User: The target is preprotein translocase subunit TatB from a Nitrososphaerota archaeon.

Target sequence: MSKEIEISNEEITELETNSSSIDMEGEVCPYPQIIAREELKKIEPGGIVIIKTDHVMATKAVPQSVIEEISKYGIWKSGAGQYKIVLWKKSK

Starting minibinder: SDRAFRRLWEALAQALVRKFRRNMAAEPDDERDAREYLRELEANLPLIASDPEKRRLVIAFAEDFLN

A model of the two together, with the target as the first chain:
């Protein structure tokens, strides 16, 4: 059973140094799910996809839609209605 | 066709919510979240159906996700 982990401000800064976030603010479900799946296909095993959203339901729905493709996921919360979903692609 | 797309959308929405439910803890708030997610997906159909690019992406996604 996968659980979300909380990502700190320091951790998200570090993660974004090596990966850019994909801006899905203003997008409705299931479009962020589609983009997450497509990006996971493009990256190497063990890589990271970061999705920026302003829709709290996406922080649950996106990871669950790709749960078989990821080893874990984390959520960063701005406290002002912005979220970043970090997805770690499984290593094969 | 619009009828075929609507049937696909409805199947996709149910499958997405079923997967969401499968991985959630059995708490009252989890079921409320699942019902809200389904409601949102159903409400979003007109927005997605009216955008040809998003419509095409949804079709490809649904064919992959439902299999």
């Amino acid at each position: 059973m996968s659980k979300e982990i909380e990502i700190s401000n320091e951790e998200i800064t570090e993660l974004e140094t090596n990966s850019s976030s994909i801006d899905m603010e203003g997008e409705v479900c299931p479009y962020p799910q589609i983009i997450a799946r497509e990006e996971l296909k493009k990256i190497e095993p063990g890589g990271i996809v970061i999705i920026k959203t302003d829709h709290v339901m996406a922080t649950k729905a996106v990871p669950q839609s790709v749960i078989e493709e990821i080893s874990k996921y984390g959520i960063w919360k701005s406290g002002a209605g912005q979220y970043k979903i970090v997805l770690w692609k499984k290593s094969k | 066709s619009d009828r075929a797309f609507r049937r696909l959308w409805e199947a996709l929405a149910q499958a997405l919510v079923r997967k969401f439910r499968r991985n959630m803890a059995a708490e009252p708030d989890d079921e409320r979240d699942a019902r809200e997610y389904l409601r949102e997906l159903e409400a979003n159909l007109p927005l997605i159906a009216s955008d040809p690019e998003k419509r095409r992406l949804v079709i490809a996604f649904a064919e992959d996700f439902l299999n």

All structures and binding outcomes here are predictions, with no measurements behind them.

The first trial combines E40S, F61P and D64P. Is that harmful or helpful compared with the reference, meaning the best design so far?

Advisor: Very harmful, by prediction. In the reference, binder E40 hydrogen-bonds to target H55, F61 lies against target Q33, I34 and R37, and D64 forms salt bridges with target R37 and K41. The variant cannot be placed reliably. Two prolines probably disrupt helix 3, though no swap is isolated.

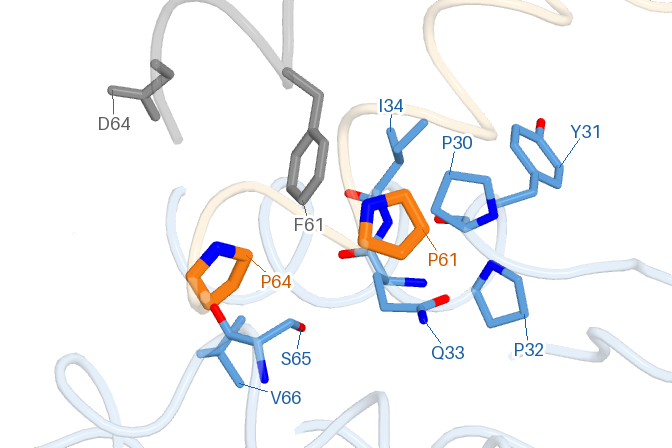
F61P and D64P overlaid on the earlier pose near target Q33, I34 and S65, with old side chains gray, new ones orange and target residues blue. These views use one predicted model apiece and draw its polar contacts as dashes; the text goes by what most predictions agree on, which may be fewer bonds.

User: Tell me whether D33I with V58K leaves binding better or worse than the reference.

Advisor: Far worse, as modelled. Binder D33 normally pairs with target K60, and V58 rests on target I34. No dependable complex emerges with the swaps, perhaps because lysine brings a charge to a hydrophobic contact.

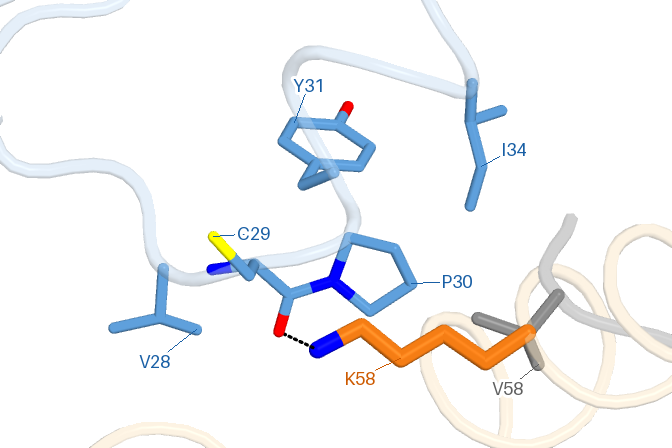
V58K beside target P30, Y31 and I34.

User: Is the D33L, D64E variant worse at binding than the reference?

Advisor: No, it is predicted to be better, and becomes the reference. Binder L33 gives up the salt bridge to target K60 and only grazes M57. Binder E64 still pairs with target K41, but loses R37 and approaches the like-charged E38. These contacts do not explain the gain.

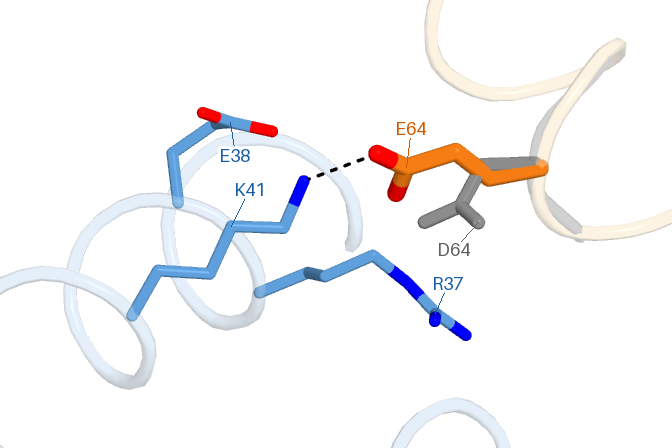
D64E with target R37, E38 and K41.

User: True or false: with I48F, the binder no longer binds as well as the reference.

Advisor: False; predicted binding improves, and I48F is carried forward. In helix 2, binder I48 reaches only target V28, whereas F48 covers V28, C29, P30 and Y31. The broad ring likely buries more of this largely nonpolar stretch.

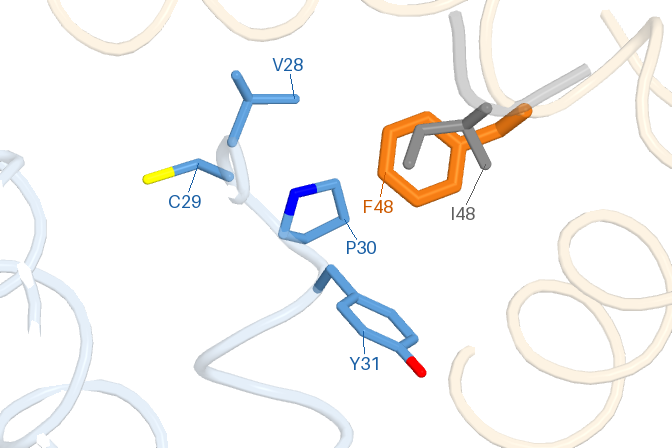
I48F against target V28, C29, P30 and Y31.

User: Is the F48I, E64D variant a poorer binder than the reference?

Advisor: Yes, a much poorer one in the predictions. Binder D64 pairs with target R37 as well as K41 again, but I48 merely brushes target V28. Losing the ring plausibly outweighs the recovered salt bridge, although E64D may also carry a cost.

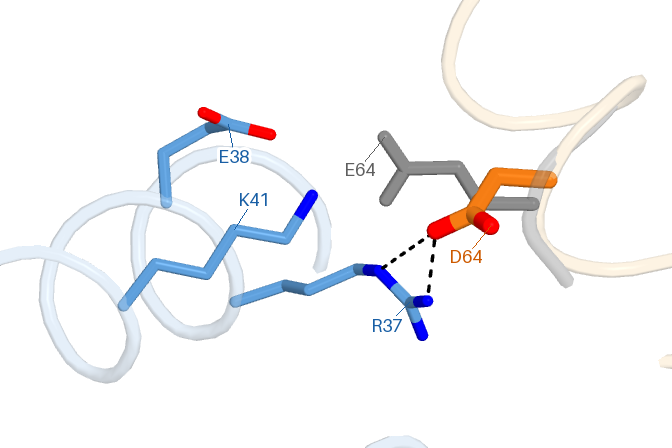
E64D with target R37, E38 and K41.

User: Are E36N, Y37T and F61Y together harmful or helpful to the complex?

Advisor: Strongly harmful, as computed. Binder Y37, in helix 2, sits against target C29, M57 and A61 and hydrogen-bonds to Q33, while T37 hardly reaches M57. Binder N36 settles onto target M57, and Y61 keeps the partners of F61. Shrinking Y37 is the likeliest cause, but is not tested alone.

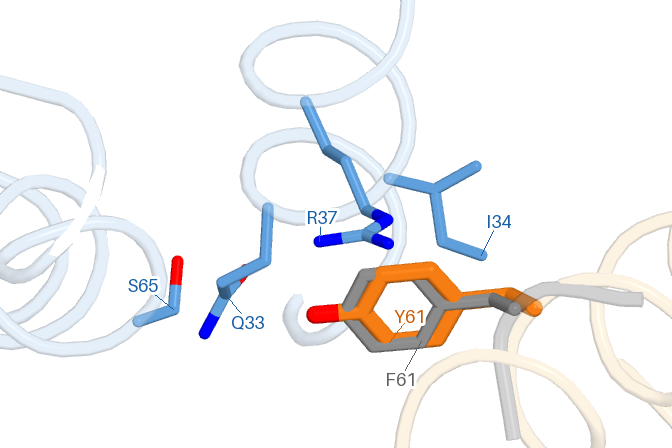
F61Y near target Q33, I34, R37 and S65.

User: Tell me whether F20V, E36V and E64K leave binding better or worse.

Advisor: Worse, by prediction. In helix 1, binder F20 contacts target M57, K60 and A61, while the smaller V20 meets A61 and Q64. Binder V36 loses a faint contact with target M57. K64 puts a positive charge by target K41, so repulsion probably replaces attraction.

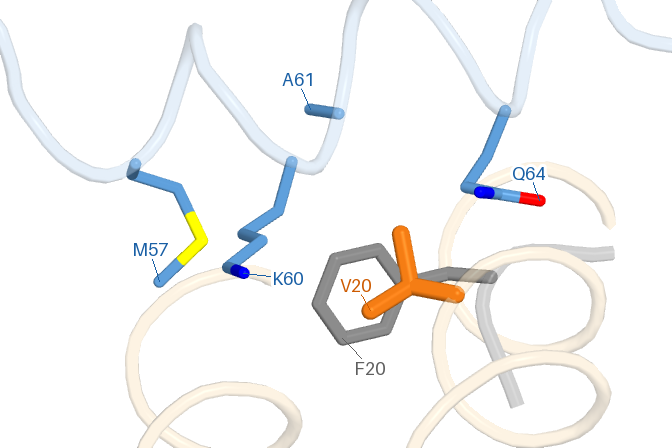
F20V with target M57, K60, A61 and Q64.

User: Is the Y37W, E40W variant worse at binding than the reference?

Advisor: Yes, it is predicted to be far worse, and its placement is uncertain. In the reference, binder Y37 hydrogen-bonds to target Q33, and E40 to target H55 and the C29 backbone. Two tryptophans may be too bulky here and unable to reproduce those bonds.

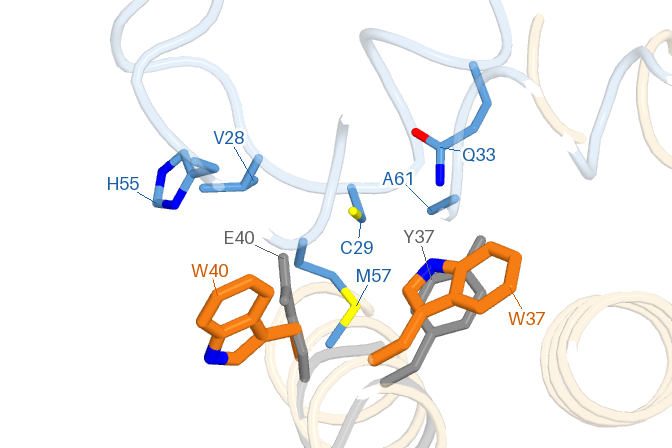
Y37W and E40W near target C29, Q33, H55 and M57.

User: True or false: with F48M and E64D, the binder no longer matches the reference.

Advisor: True, it is expected to bind less well. Binder M48 keeps target P30 and Y31 but loses V28 and C29, while D64 pairs with target R37 and K41. The drop is smaller than with F48I and E64D, suggesting that methionine's longer reach replaces the ring better than isoleucine can.

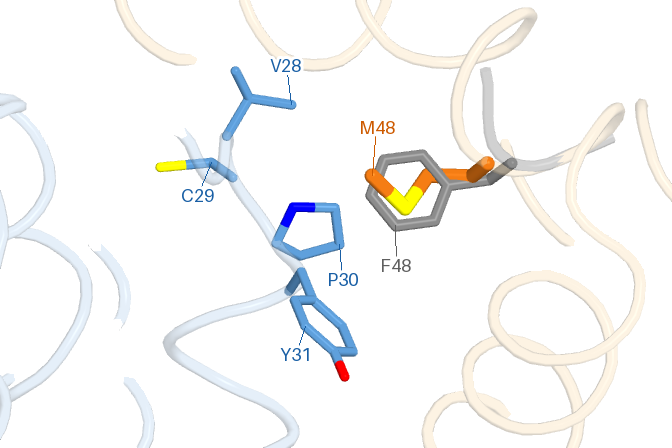
F48M beside target V28, C29, P30 and Y31.

User: Is the L41K variant a poorer binder than the reference?

Advisor: Yes, far poorer as modelled. Binder L41, in helix 2, nestles against target C29 and P30, which K41 only skims. Binder F20 also loses target M57. This nonpolar patch seems to offer nothing to compensate for burying a charge.

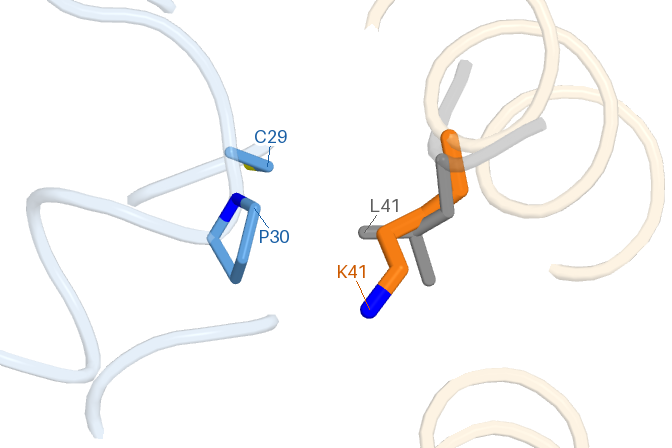
L41K with target C29 and P30.

User: Is combining F48P, L57N and F65Y harmful or helpful?

Advisor: Very harmful, the predictions say. Binder P48 loses hold of target V28 through Y31, and proline may distort helix 2. In helix 3, N57 retains only a slight contact with target I34, and Y65 just brushes target R37 and S65, where F65 rests on S65. Any of these could contribute.

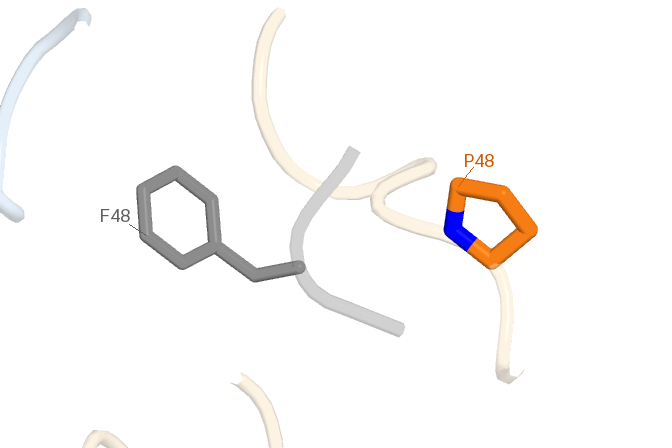
F48P with the old binder overlaid on the new pose and no target residue near enough to draw.

User: Tell me whether L41A with F48H leaves binding better or worse.

Advisor: Far worse by prediction, with no trustworthy bound arrangement. Binder L41 and F48 both cover target C29 and P30 in the reference. A small alanine and a more polar histidine presumably remove much of that hydrophobic cover.

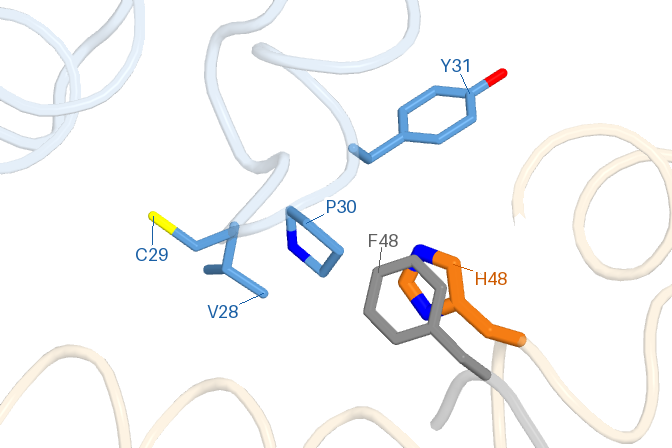
F48H near target V28, C29, P30 and Y31.

User: Is the W9K variant worse at binding than the reference?

Advisor: Yes, computed binding is much worse. Binder W9, in helix 1, lies against target P30, and with K9 no convincing complex forms. Aromatic rings pack well against proline, and a charged, flexible lysine is probably a poor substitute.

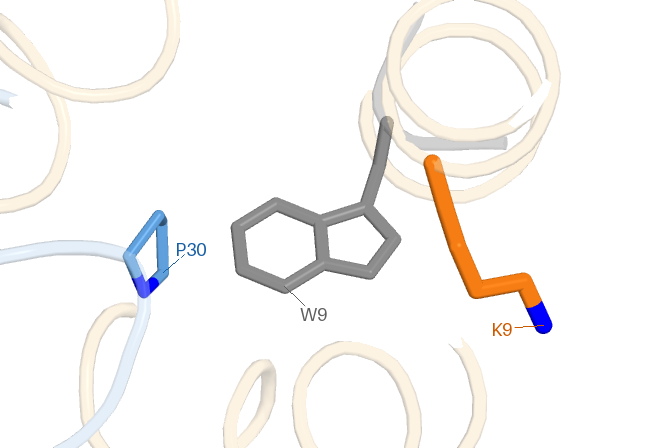
W9K beside target P30.

User: True or false: with F61I, the binder no longer binds as well as the reference.

Advisor: True, it is predicted to bind far less well. In helix 3, binder I61 keeps target I34 and R37 but loses Q33. Binder F48 also slips off target V28, and L57 off target I34. A branched side chain apparently cannot fill the ring's space, even though it is hydrophobic.

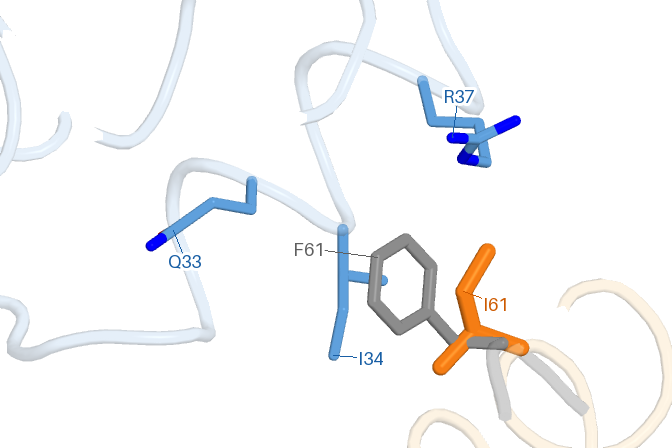
F61I with target Q33, I34 and R37.

User: Does E27S in the binder make it a poorer binder than the reference?

Advisor: No, about equivalent in the predictions, so the reference stays. This binder loop position makes no lasting target contact as either glutamate or serine, which probably explains the tolerance.

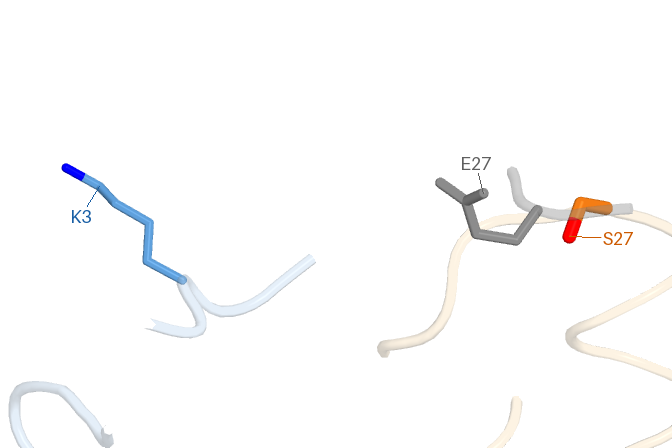
Binder swap E27S with target K3.

User: Is L16Y harmful or helpful to the complex?

Advisor: Very harmful, as modelled. Binder L16, in helix 1, lightly touches target P30 and S65. Y16 leans on S65 alone, and binder K54 loses its salt bridge to target E27. The large, rigid ring may nudge the interface out of register.

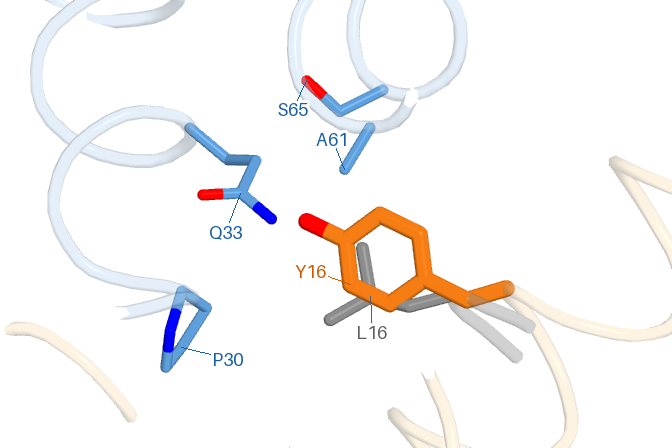
L16Y among target P30, Q33, A61 and S65.

User: Tell me whether Y37V, L57I and E64W leave binding better or worse.

Advisor: Much worse, by prediction. Binder V37 loses the hydrogen bond to target Q33 and scarcely reaches C29, M57 and A61. Binder I57 keeps target I34, while W64 trades the salt bridge with target K41 for contact with R37. The losses at 37 and 64 may both matter.

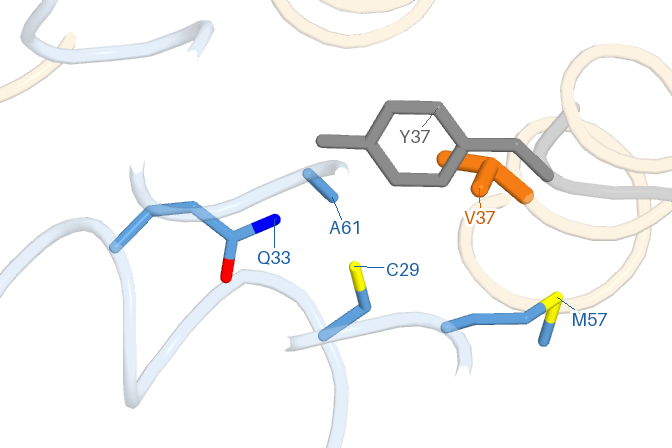
Y37V near target C29, Q33, M57 and A61.

User: Is the L16M, D30G, L57K variant worse at binding than the reference?

Advisor: No, it is predicted to be better, and all three swaps are kept. Binder M16 fits against target P30 and Q33, where leucine makes only glancing contacts. Binder L57 meets only target I34, but K57 lies along Y31, I34 and I35 and pairs with E38. Binder E64 also no longer sits close to that acid. Binder position 30 has no stable contact either way. Flexible packing and charge pairing plausibly help, but the credit cannot be divided.

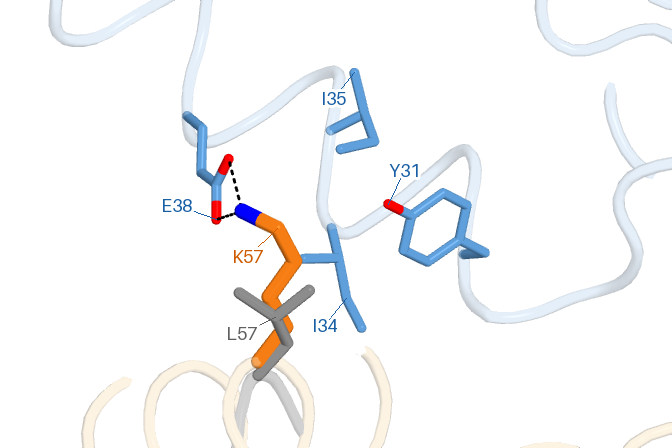
L57K with target Y31, I34, I35 and E38.

User: Which design ranks best overall?

Advisor: The one carrying L16M, D30G, D33L, I48F, L57K and D64E. It is predicted to bind far better than the start, with a confidently modelled interface.

Its sequence: SDRAFRRLWEALAQAMVRKFRRNMAAEPDGERLAREYLRELEANLPLFASDPEKRRKVIAFAEEFLN

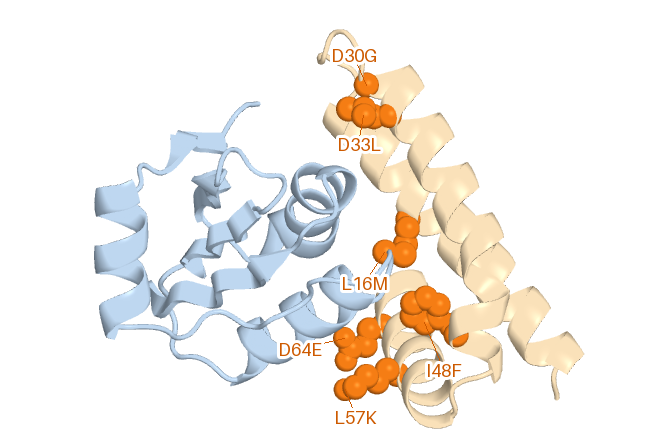
The final complex, with the target pale blue, the binder pale orange and side chains that differ from the start as orange spheres.

User: What does this target want from a binder?

Advisor: The predictions favor hydrophobic cover over target V28 through Y31, supplied by binder W9, L41 and F48, and the ring of binder F61 against target Q33, I34 and R37. Single swaps support each of these choices.

With less certainty, because the swaps come in groups, they favor binder Y37 and E40 for hydrogen bonds, F20 near target A61, and a flexible methionine at 16. Complementary charges also appear useful, with binder K57 facing target E38 and binder E64 facing target K41.

They argue against lysine at binder positions 9 or 41, tyrosine at 16, and isoleucine at 48 or 61. Grouped swaps also caution against prolines in the helices, a small residue at 37, paired tryptophans at 37 and 40, and lysine at 58 or 64.